Designing an antibody Fv against a bacterial YopX domain protein

The surface this antibody covers on the bacterial YopX protein domain-containing protein runs from a set of strands, across a loop with aromatic and acidic side chains, to a helical stretch bearing lysines and aliphatic residues. All structures here are computed, and each verdict on binding comes from scoring a predicted interface, with nothing measured.

Target sequence: MEKIIKHSGEKFKIRHYFDADVKKSIVDPDTGEIYERRLGDIEGIEIYSSTGELLGSFDYVDFENNKLIKKVIGQIY

Starting Fv: VH: EVQLVQSGAEVKKPGESLKISCKGSGYTFTDSRIGWVRQMPGKGLEWMGFIYPEDSRINYAPSFQGQVTISADKSISTAYLQWSSLKASDTAMYYCARRGSGEDDTLFESWGQGTLVTVSS VL: DIQMTQSPSSLSASVGDRVTITCRASQSILVLLAWYQQKPGKAPKLLIYAADDLQSGVPSRFSGSGSGTDFTLTISSLQPEDFATYYCQQFNSLPLTFGQGTKVEIK

Co-folded model of the target and the binder:
Amino acid sequence: MEKIIKHSGEKFKIRHYFDADVKKSIVDPDTGEIYERRLGDIEGIEIYSSTGELLGSFDYVDFENNKLIKKVIGQIY
Amino acid sequence: EVQLVQSGAEVKKPGESLKISCKGSGYTFTDSRIGWVRQMPGKGLEWMGFIYPEDSRINYAPSFQGQVTISADKSISTAYLQWSSLKASDTAMYYCARRGSGEDDTLFESWGQGTLVTVSS
Amino acid sequence: DIQMTQSPSSLSASVGDRVTITCRASQSILVLLAWYQQKPGKAPKLLIYAADDLQSGVPSRFSGSGSGTDFTLTISSLQPEDFATYYCQQFNSLPLTFGQGTKVEIK
Repeated sequence: MEKIIKHSGEKFKIRHYFDADVKKSIVDPDTGEIYERRLGDIEGIEIYSSTGELLGSFDYVDFENNKLIKKVIGQIY
Repeated sequence: EVQLVQSGAEVKKPGESLKISCKGSGYTFTDSRIGWVRQMPGKGLEWMGFIYPEDSRINYAPSFQGQVTISADKSISTAYLQWSSLKASDTAMYYCARRGSGEDDTLFESWGQGTLVTVSS
Repeated sequence: DIQMTQSPSSLSASVGDRVTITCRASQSILVLLAWYQQKPGKAPKLLIYAADDLQSGVPSRFSGSGSGTDFTLTISSLQPEDFATYYCQQFNSLPLTFGQGTKVEIK
């Protein structure tokens, strides 16, 4: 799911993503062993420039929260 | 008026199971994530995980994965936190909190009153 | 994981004092930081979201500032009802993490 947000005369593409059953490689701090930990489902957004560059990914910025998304864009640009 | 009402305080022994609840009202329950936050006595706040009540998708903080079960029953607007075998170190206050959604929503703006869980021999 | 470090851990101040609490993130979180107030025996209350946006109904003596890694909560004129513990929380990435808290005591 995608939308366009305008900020300071530029268009930014916001991509809403859902990643199911996310797993993350973890290094055991005591043994140094690498193992996989299940984190579950992750929902977040990606922000793209008008030329299609990925500007950032945010696991906990709500796709529907345009005010916060604009504030984040202002910090990047 | 958004309200999150949690089940009452619990006194348990190590090894017993427990399921505590958080009932939401004043909003469409399936539109918002419900999070659980632990506060051990005299300590700070720890995020435990979220559930998406519409389809029961769950995200756990790594330190809580496998230690608790988060669930929901959307037919009664209730989220749950559950232990299969309690430890003394599970003694804490447990809060549920609603993550708002929509254009002007903020993070944890609605909290339950908390459920004190005491686990002792 | 993004670690949040608050300072001071506790402070005592008089009614009317200007109180400043800081919060440092282990990596940039842009403006993705919230401040909560918790009074004894009560659930936390959201004061400020996105670093500097005051929640509706929160007194104007509370303000937030900062971006990146360094953030500040300011109480411009401390009141007796401001006795509480204050927490910062980042929401840039999972897992969500809180600072360890700052206890404010009124002299």

Antibody residues carry H: or L: for the heavy or light chain and are numbered sequentially along each; target residues have no prefix. At the start, CDR-H2 lies along Leu39 to Glu43, both chains surround Tyr60, and CDR-H3 reaches Asn65. CDR-L1 covers Phe58 and the helical stretch, while CDR-L2 offers aspartates to Lys71. Each design is compared with the working design, the best so far, from which it is made.

H:Y52R + H:G102S + L:L96K ranks about level with the starting Fv and is not kept. H:Arg52 adds a salt bridge to Glu43, which the tyrosine only rested against, and the backbone of L:Lys96 hydrogen-bonds to Tyr60. However, H:Ser102 sits clear of the target, H:Arg99 no longer lies against Tyr60, and H:Asp105 loses its bond to Asn65. Gains and losses may cancel.

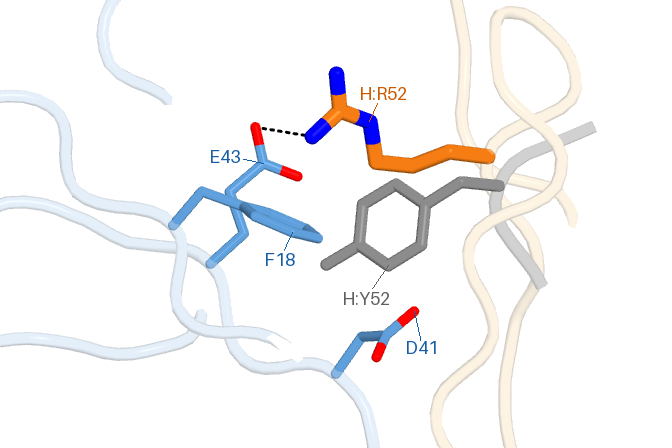
H:Y52R beside Phe18, Asp41 and Glu43, with the old side chain gray, the new one orange and target residues blue. Each close-up shows one of several predicted models, with close polar atoms joined by dashes; the text counts only contacts that most of the models share.

H:D104I leaves predicted binding essentially unchanged. Neither aspartate nor isoleucine at this CDR-H3 position holds a lasting contact, which probably explains the indifference to such different chemistry. The starting Fv remains the working design.

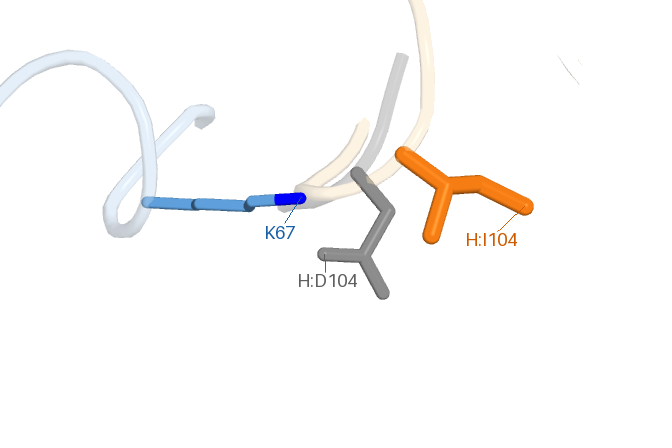
H:D104I shown with target Lys67.

H:R33N + H:N59V + L:Y49Q + L:A50Y is a poorer predicted binder, with no reliable placement on the target, and is dropped. H:Asn59 had bonded to the backbone of Leu39 and Asp41, and L:Ala50 had sat against Lys71, bonding to it through its main chain. H:Arg33 had made only glancing contact and L:Tyr49 nothing consistent. A tyrosine may crowd Lys71, but the substitutions cannot be separated.

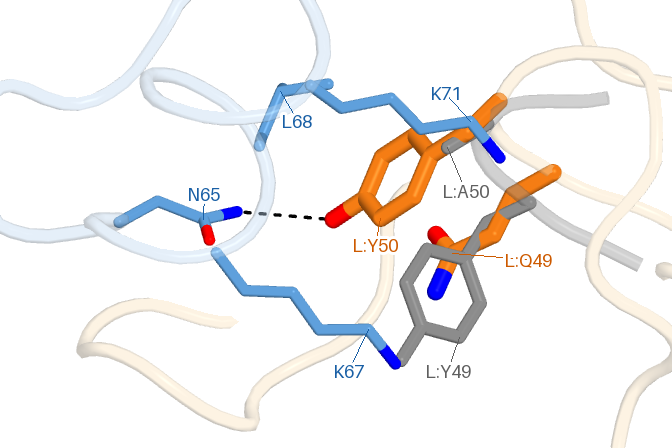
L:A50Y and L:Y49Q with Asn65, Lys67, Leu68 and Lys71.

With H:E103D the ranking hardly moves, and the glutamate stays. Both acids merely skim the stretch from Glu64 to Lys67, so shortening the side chain appears to cost nothing and offer nothing.

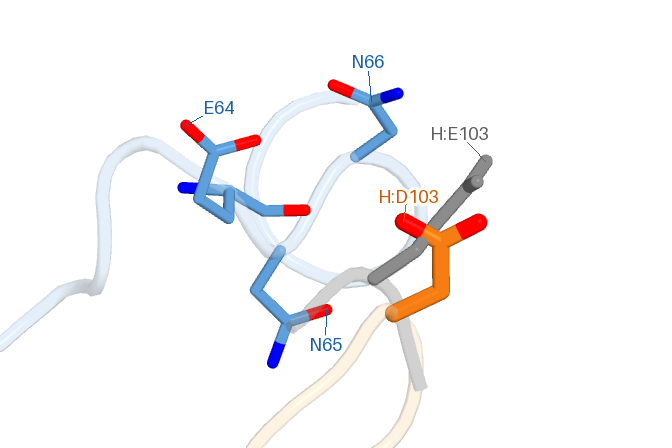
H:E103D near Glu64, Asn65 and Asn66.

H:I58N comes out ahead in the prediction and becomes the working design. This CDR-H2 residue keeps its main-chain pairing with Asp41, and its backbone now also bonds to the Asp41 side chain. Farther off, H:Asp105 gains a hydrogen bond to Asn65. Since the new local bond comes from the backbone, asparagine may help by letting the loop settle more favorably against the target.

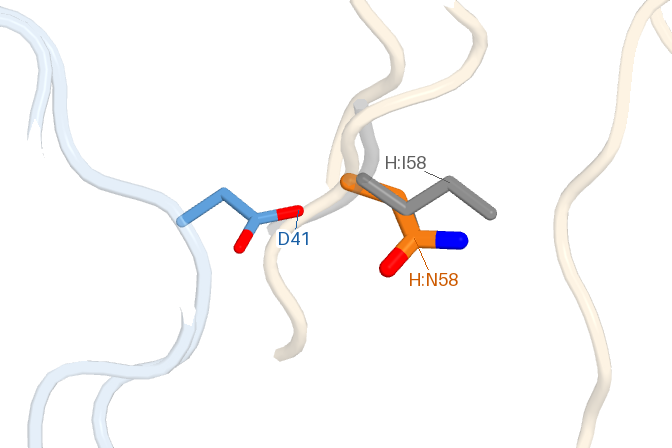
H:I58N next to Asp41.

H:R57V is predicted to weaken binding and is set aside. The arginine had lain across Phe18 and Asp41, and with valine the complex has no dependable docking arrangement. Lost contact could contribute, as could a beta-branched side chain that suits this part of CDR-H2 poorly; the model cannot distinguish them.

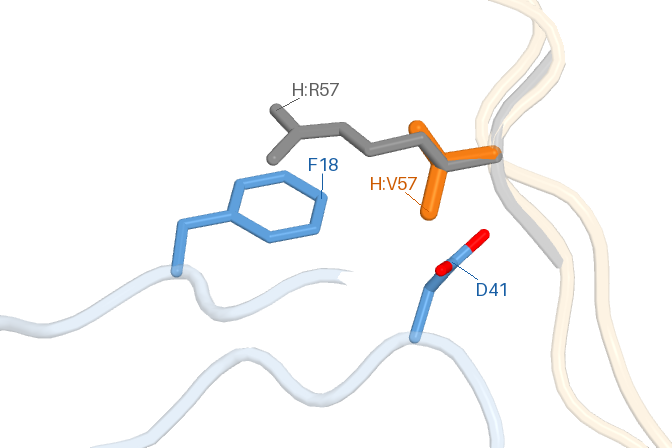
H:R57V, laid onto the earlier design's pose, with Phe18 and Asp41.

H:Y52L + H:S101Y + L:A50F ranks far lower and is discarded. No trustworthy pose emerges, so only the old contacts can guide us. H:Tyr52 had touched Phe18 and Glu43 and bonded to the Glu43 backbone, which a leucine side chain cannot do, while H:Ser101 only brushed Asp62. Again an aromatic ring replaces the small L:Ala50 beside Lys71, which makes crowding a suspect without proving it.

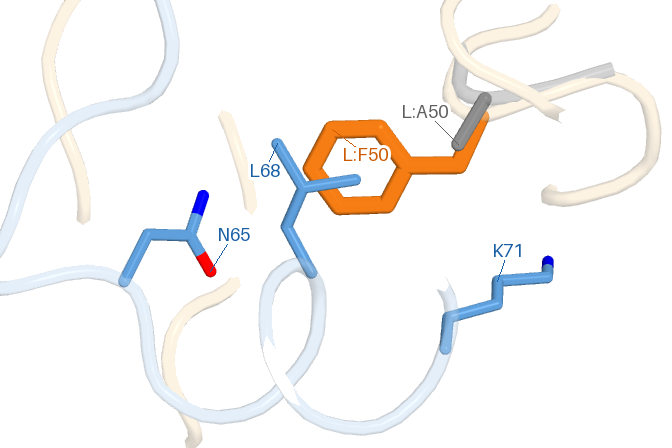
L:A50F with Asn65, Leu68 and Lys71.

For H:Y52R + H:R57G + H:N59A + H:F108H, the modelled interface improves greatly, and all four substitutions enter the working design. H:Arg52 retains contact with Phe18, forms a salt bridge with Glu43 and bonds to the Asp41 backbone. H:Gly57 and H:Ala59 give up most of their predecessors' contacts, and H:His108 loses a faint touch on Tyr60. Elsewhere H:Arg33 pairs with Asp62, and H:Asp105 reaches Lys67 and escapes an unfavorable approach to Asp62, though H:Arg99 leaves Tyr60.

H:Y52R brought no net gain in its earlier combination, so context seems to matter; perhaps smaller neighbors give the arginine room. Arginine at H:57 is evidently dispensable in this setting.

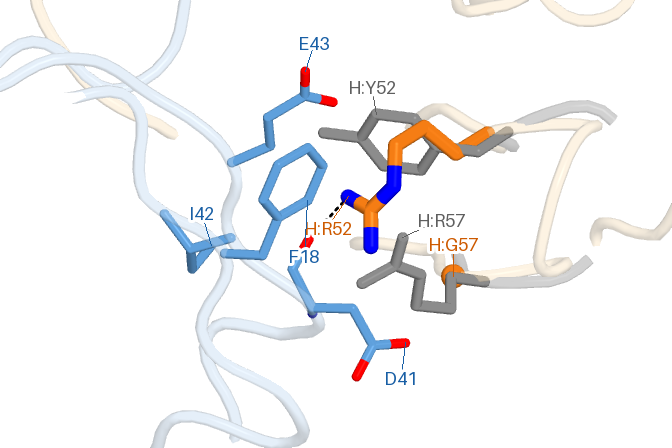
H:Y52R and H:R57G with Phe18, Asp41, Ile42 and Glu43.

H:F50W + L:L32Q + L:L96I falls far behind in the prediction and is not adopted. L:Leu32 had nestled among Phe58, Val61, Leu68 and Val72, whereas glutamine only grazes the valines. H:Trp50 still meets Tyr60, but L:Ile96 and L:Phe91 both lose it. A polar amide in a hydrophobic patch is a plausible cause, though looser packing around Tyr60 may matter as much.

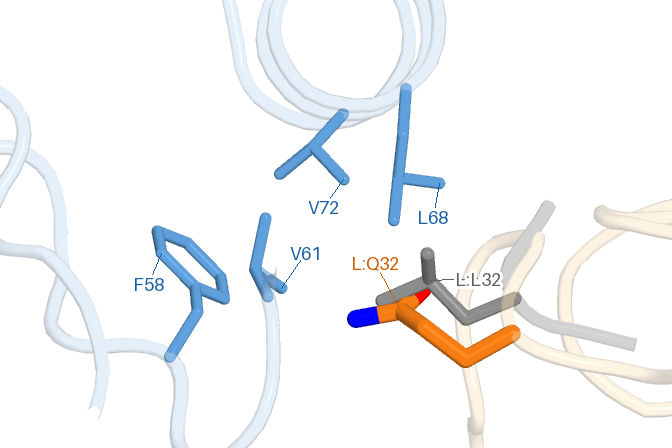
L:L32Q facing Phe58, Val61, Leu68 and Val72.

H:F50L + H:G100Y + H:S101K is a better predicted binder and takes over as the working design. H:Lys101 extends against Glu64 and Asn65, where serine only brushed Asn65, bringing positive charge to an acidic loop. H:Leu50 preserves contact with Tyr60, and H:Tyr100, like the glycine, makes no regular contact. H:Arg99 returns to Tyr60 and H:Asp105 engages Asn65, while the H:Arg33 bridge to Asp62 and some light-chain contact with Leu68 disappear. A better-seated CDR-H3 may explain the gain, but no one substitution can claim it.

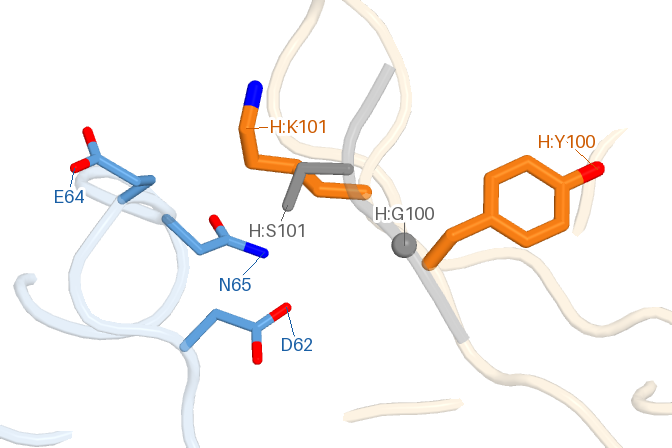
H:S101K and H:G100Y with Asp62, Glu64 and Asn65.

The modelled interface deteriorates with H:R52E, so the arginine stays. Glutamate still reaches Glu43, bonds to its backbone and touches Ile42, but the salt bridge gives way to neighboring negative charges. Contact with Phe18 goes, as does the bond from H:Asn58 to the Asp41 side chain. This isolated substitution supports the inference that charge matters opposite Glu43.

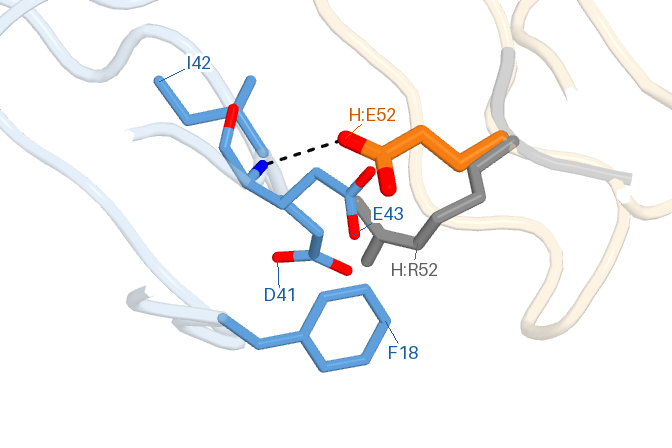
H:R52E with Phe18, Asp41, Ile42 and Glu43.

H:G57R + H:A59N + H:K101S, which restores three starting residues, ranks much the same and is not carried forward. H:Arg57 lies against Asp41, H:Asn59 regains its bonds to the Leu39 and Asp41 backbone, and H:Ser101 trades contact with Glu64 for hydrogen bonds to Asp62 and Asn65. H:Asn58 loses the Asp41 side chain and L:Asp1 its salt bridge to Arg37. These positions seem to have alternative solutions, and the result weakens the idea that H:Arg52 needs small neighbors.

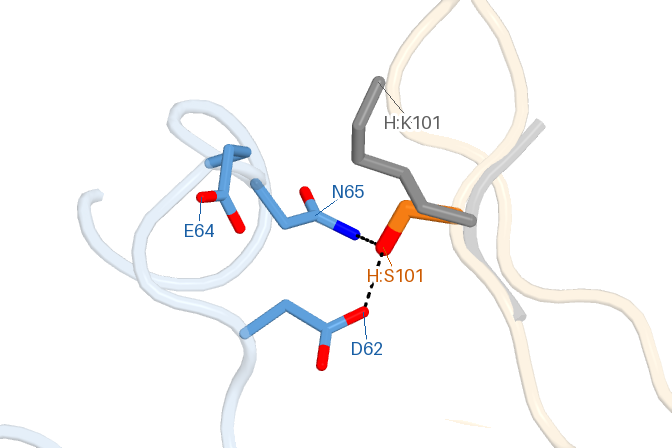
H:K101S beside Asp62, Glu64 and Asn65.

H:R52Y + H:A59R + H:D105P + L:D52Y is a much poorer predicted binder and is left behind. The tyrosines remove salt bridges at opposite ends of the site, to Glu43 and Lys71. H:Pro105 only skims Lys67, where aspartate had bonded along Asn65 to Lys67. H:Arg59 finds Ile42, but H:Asn58 loses its hydrogen bonds to Asp41, and H:Asp55 comes close to that acid. With so much disturbed, the cause is probably shared.

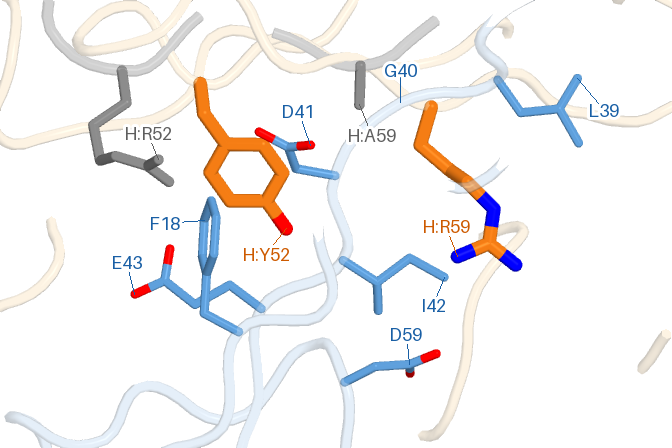
H:R52Y and H:A59R with Phe18, Leu39 through Glu43, and Asp59.

L:S93V makes no appreciable difference to predicted binding, and serine is retained. Valine in this CDR-L3 position rests more fully against Asp59, but a nonpolar group has little to offer a carboxylate, which may be why the added contact goes unrewarded.

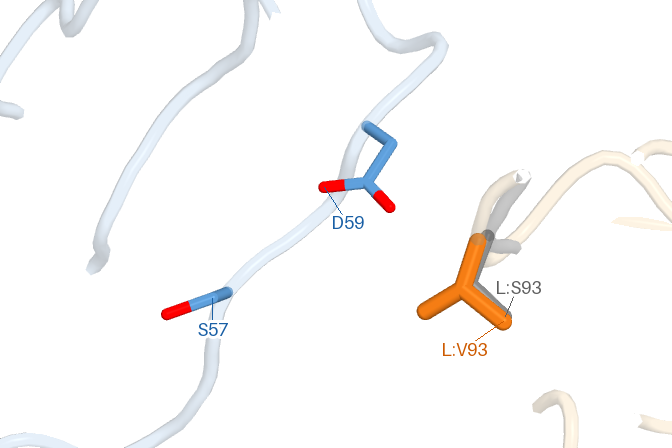
L:S93V near Ser57 and Asp59.

L:F91L is predicted to weaken binding sharply, and the working design keeps its phenylalanine. Leucine still touches Tyr60, so the local contacts alone do not explain the size of the drop. Farther away, H:Lys101 leaves Glu64, the H:Asp105 backbone releases Asn65, and H:Asn58 loses the Asp41 side chain, despite new contacts at Asp62 and Leu68. The aromatic ring may both fit Tyr60 better and brace the neighboring heavy-chain loops.

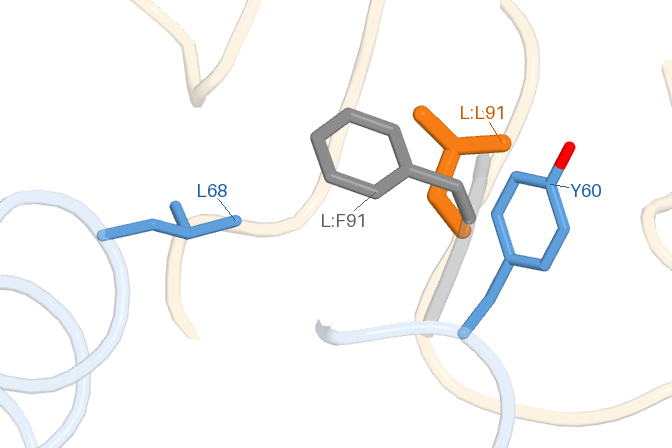
L:F91L with Tyr60 and Leu68.

H:D104E + H:D105E + L:L96F ranks lower and is not taken up. Neither glutamate holds on to the target, so the H:Asp105 network along Asn65 to Lys67 is lost even though the charge is conserved. L:Phe96 maintains contact with Tyr60, but H:Arg99 does not, and H:Arg33 swaps bonds to the target backbone for salt bridges with Glu43 and Asp62. The longer acid may fit poorly, or the bulkier ring may displace its neighbors.

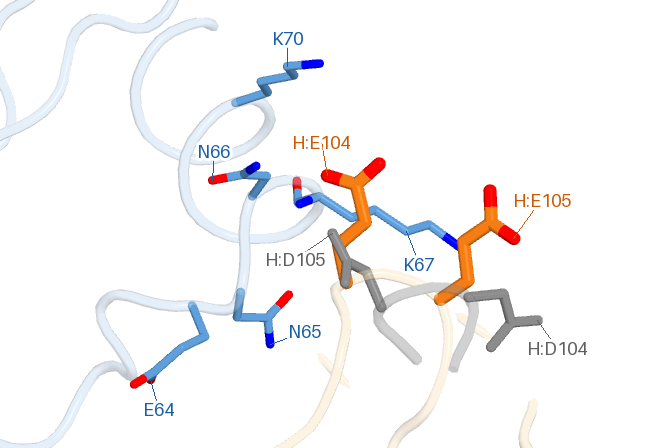
H:D105E and H:D104E with Glu64 through Lys67, and Lys70.

H:R99I + H:D105S + L:N92Y + L:S93R finishes roughly even in the prediction, leaving the working design unchanged. H:Ile99 loses Tyr60 and H:Ser105 makes no lasting contact. L:Tyr92 preserves the asparagine's contact with Phe58 and main-chain bond to Asp59, while L:Arg93 adds a salt bridge to Asp59 and a bond to the Ser57 backbone. Light-chain gains, including renewed contact with Leu68, may offset the CDR-H3 losses, so H:Asp105 is not indispensable.

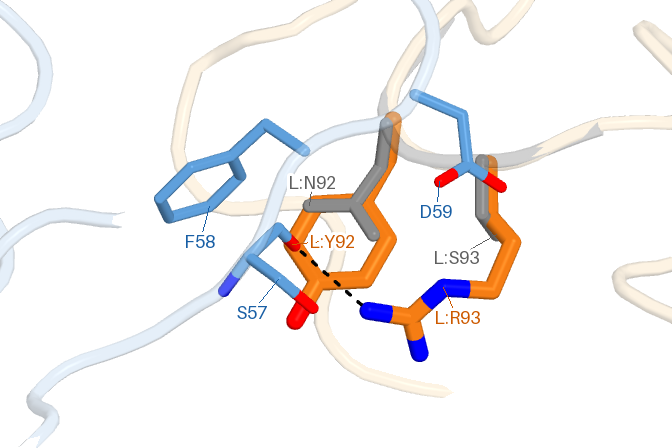
L:N92Y and L:S93R with Ser57, Phe58 and Asp59.

The best design overall carries H:F50L + H:Y52R + H:R57G + H:I58N + H:N59A + H:G100Y + H:S101K + H:F108H, with the light chain unaltered. It ranks far higher than the starting Fv, and its interface is predicted with confidence.

Final Fv: VH: EVQLVQSGAEVKKPGESLKISCKGSGYTFTDSRIGWVRQMPGKGLEWMGLIRPEDSGNAYAPSFQGQVTISADKSISTAYLQWSSLKASDTAMYYCARRYKGEDDTLHESWGQGTLVTVSS VL: DIQMTQSPSSLSASVGDRVTITCRASQSILVLLAWYQQKPGKAPKLLIYAADDLQSGVPSRFSGSGSGTDFTLTISSLQPEDFATYYCQQFNSLPLTFGQGTKVEIK

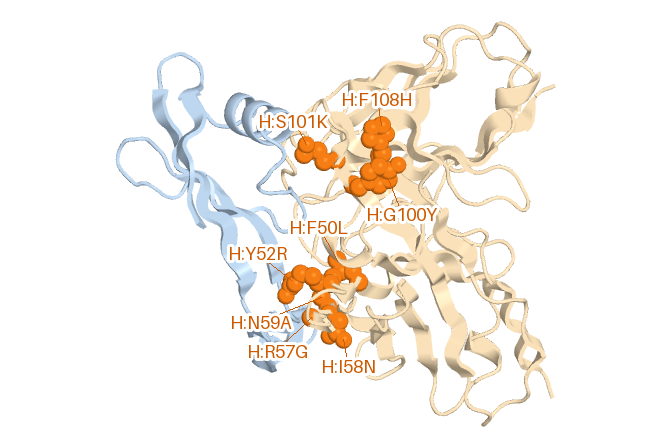
The whole final complex, with the target pale blue, the binder pale orange and side chains that differ from the start as orange spheres.

Against this target, the predictions favor a binder that encloses Tyr60 and meets the charges on either side of it. The clearest preferences, each tested alone, are phenylalanine over leucine at L:91, arginine over glutamate at H:52 opposite Glu43, and asparagine over isoleucine at H:58, whose backbone bonds to Asp41. H:Arg33, H:Leu50, H:Arg99 and L:Leu96 complete the surroundings of Tyr60.

Less directly, the predictions favor a hydrophobic L:32 against Phe58, Val61 and Val72, and a small L:50 with aspartates at L:52 and L:53 around Lys71. Aspartate at H:105 suits Asn65 to Lys67, although its loss can apparently be compensated. Lysine or serine can serve at H:101 and glycine or arginine at H:57, while H:103, H:104 and L:93 tolerate the single substitutions tried.

The things to avoid are an acid facing Glu43, leucine at L:91 and valine at H:57, and, on the evidence of combined substitutions only, aromatic bulk at L:50 or a polar residue at L:32. Extra contacts alone often bring no predicted gain, so each should be weighed against what it displaces elsewhere in the site.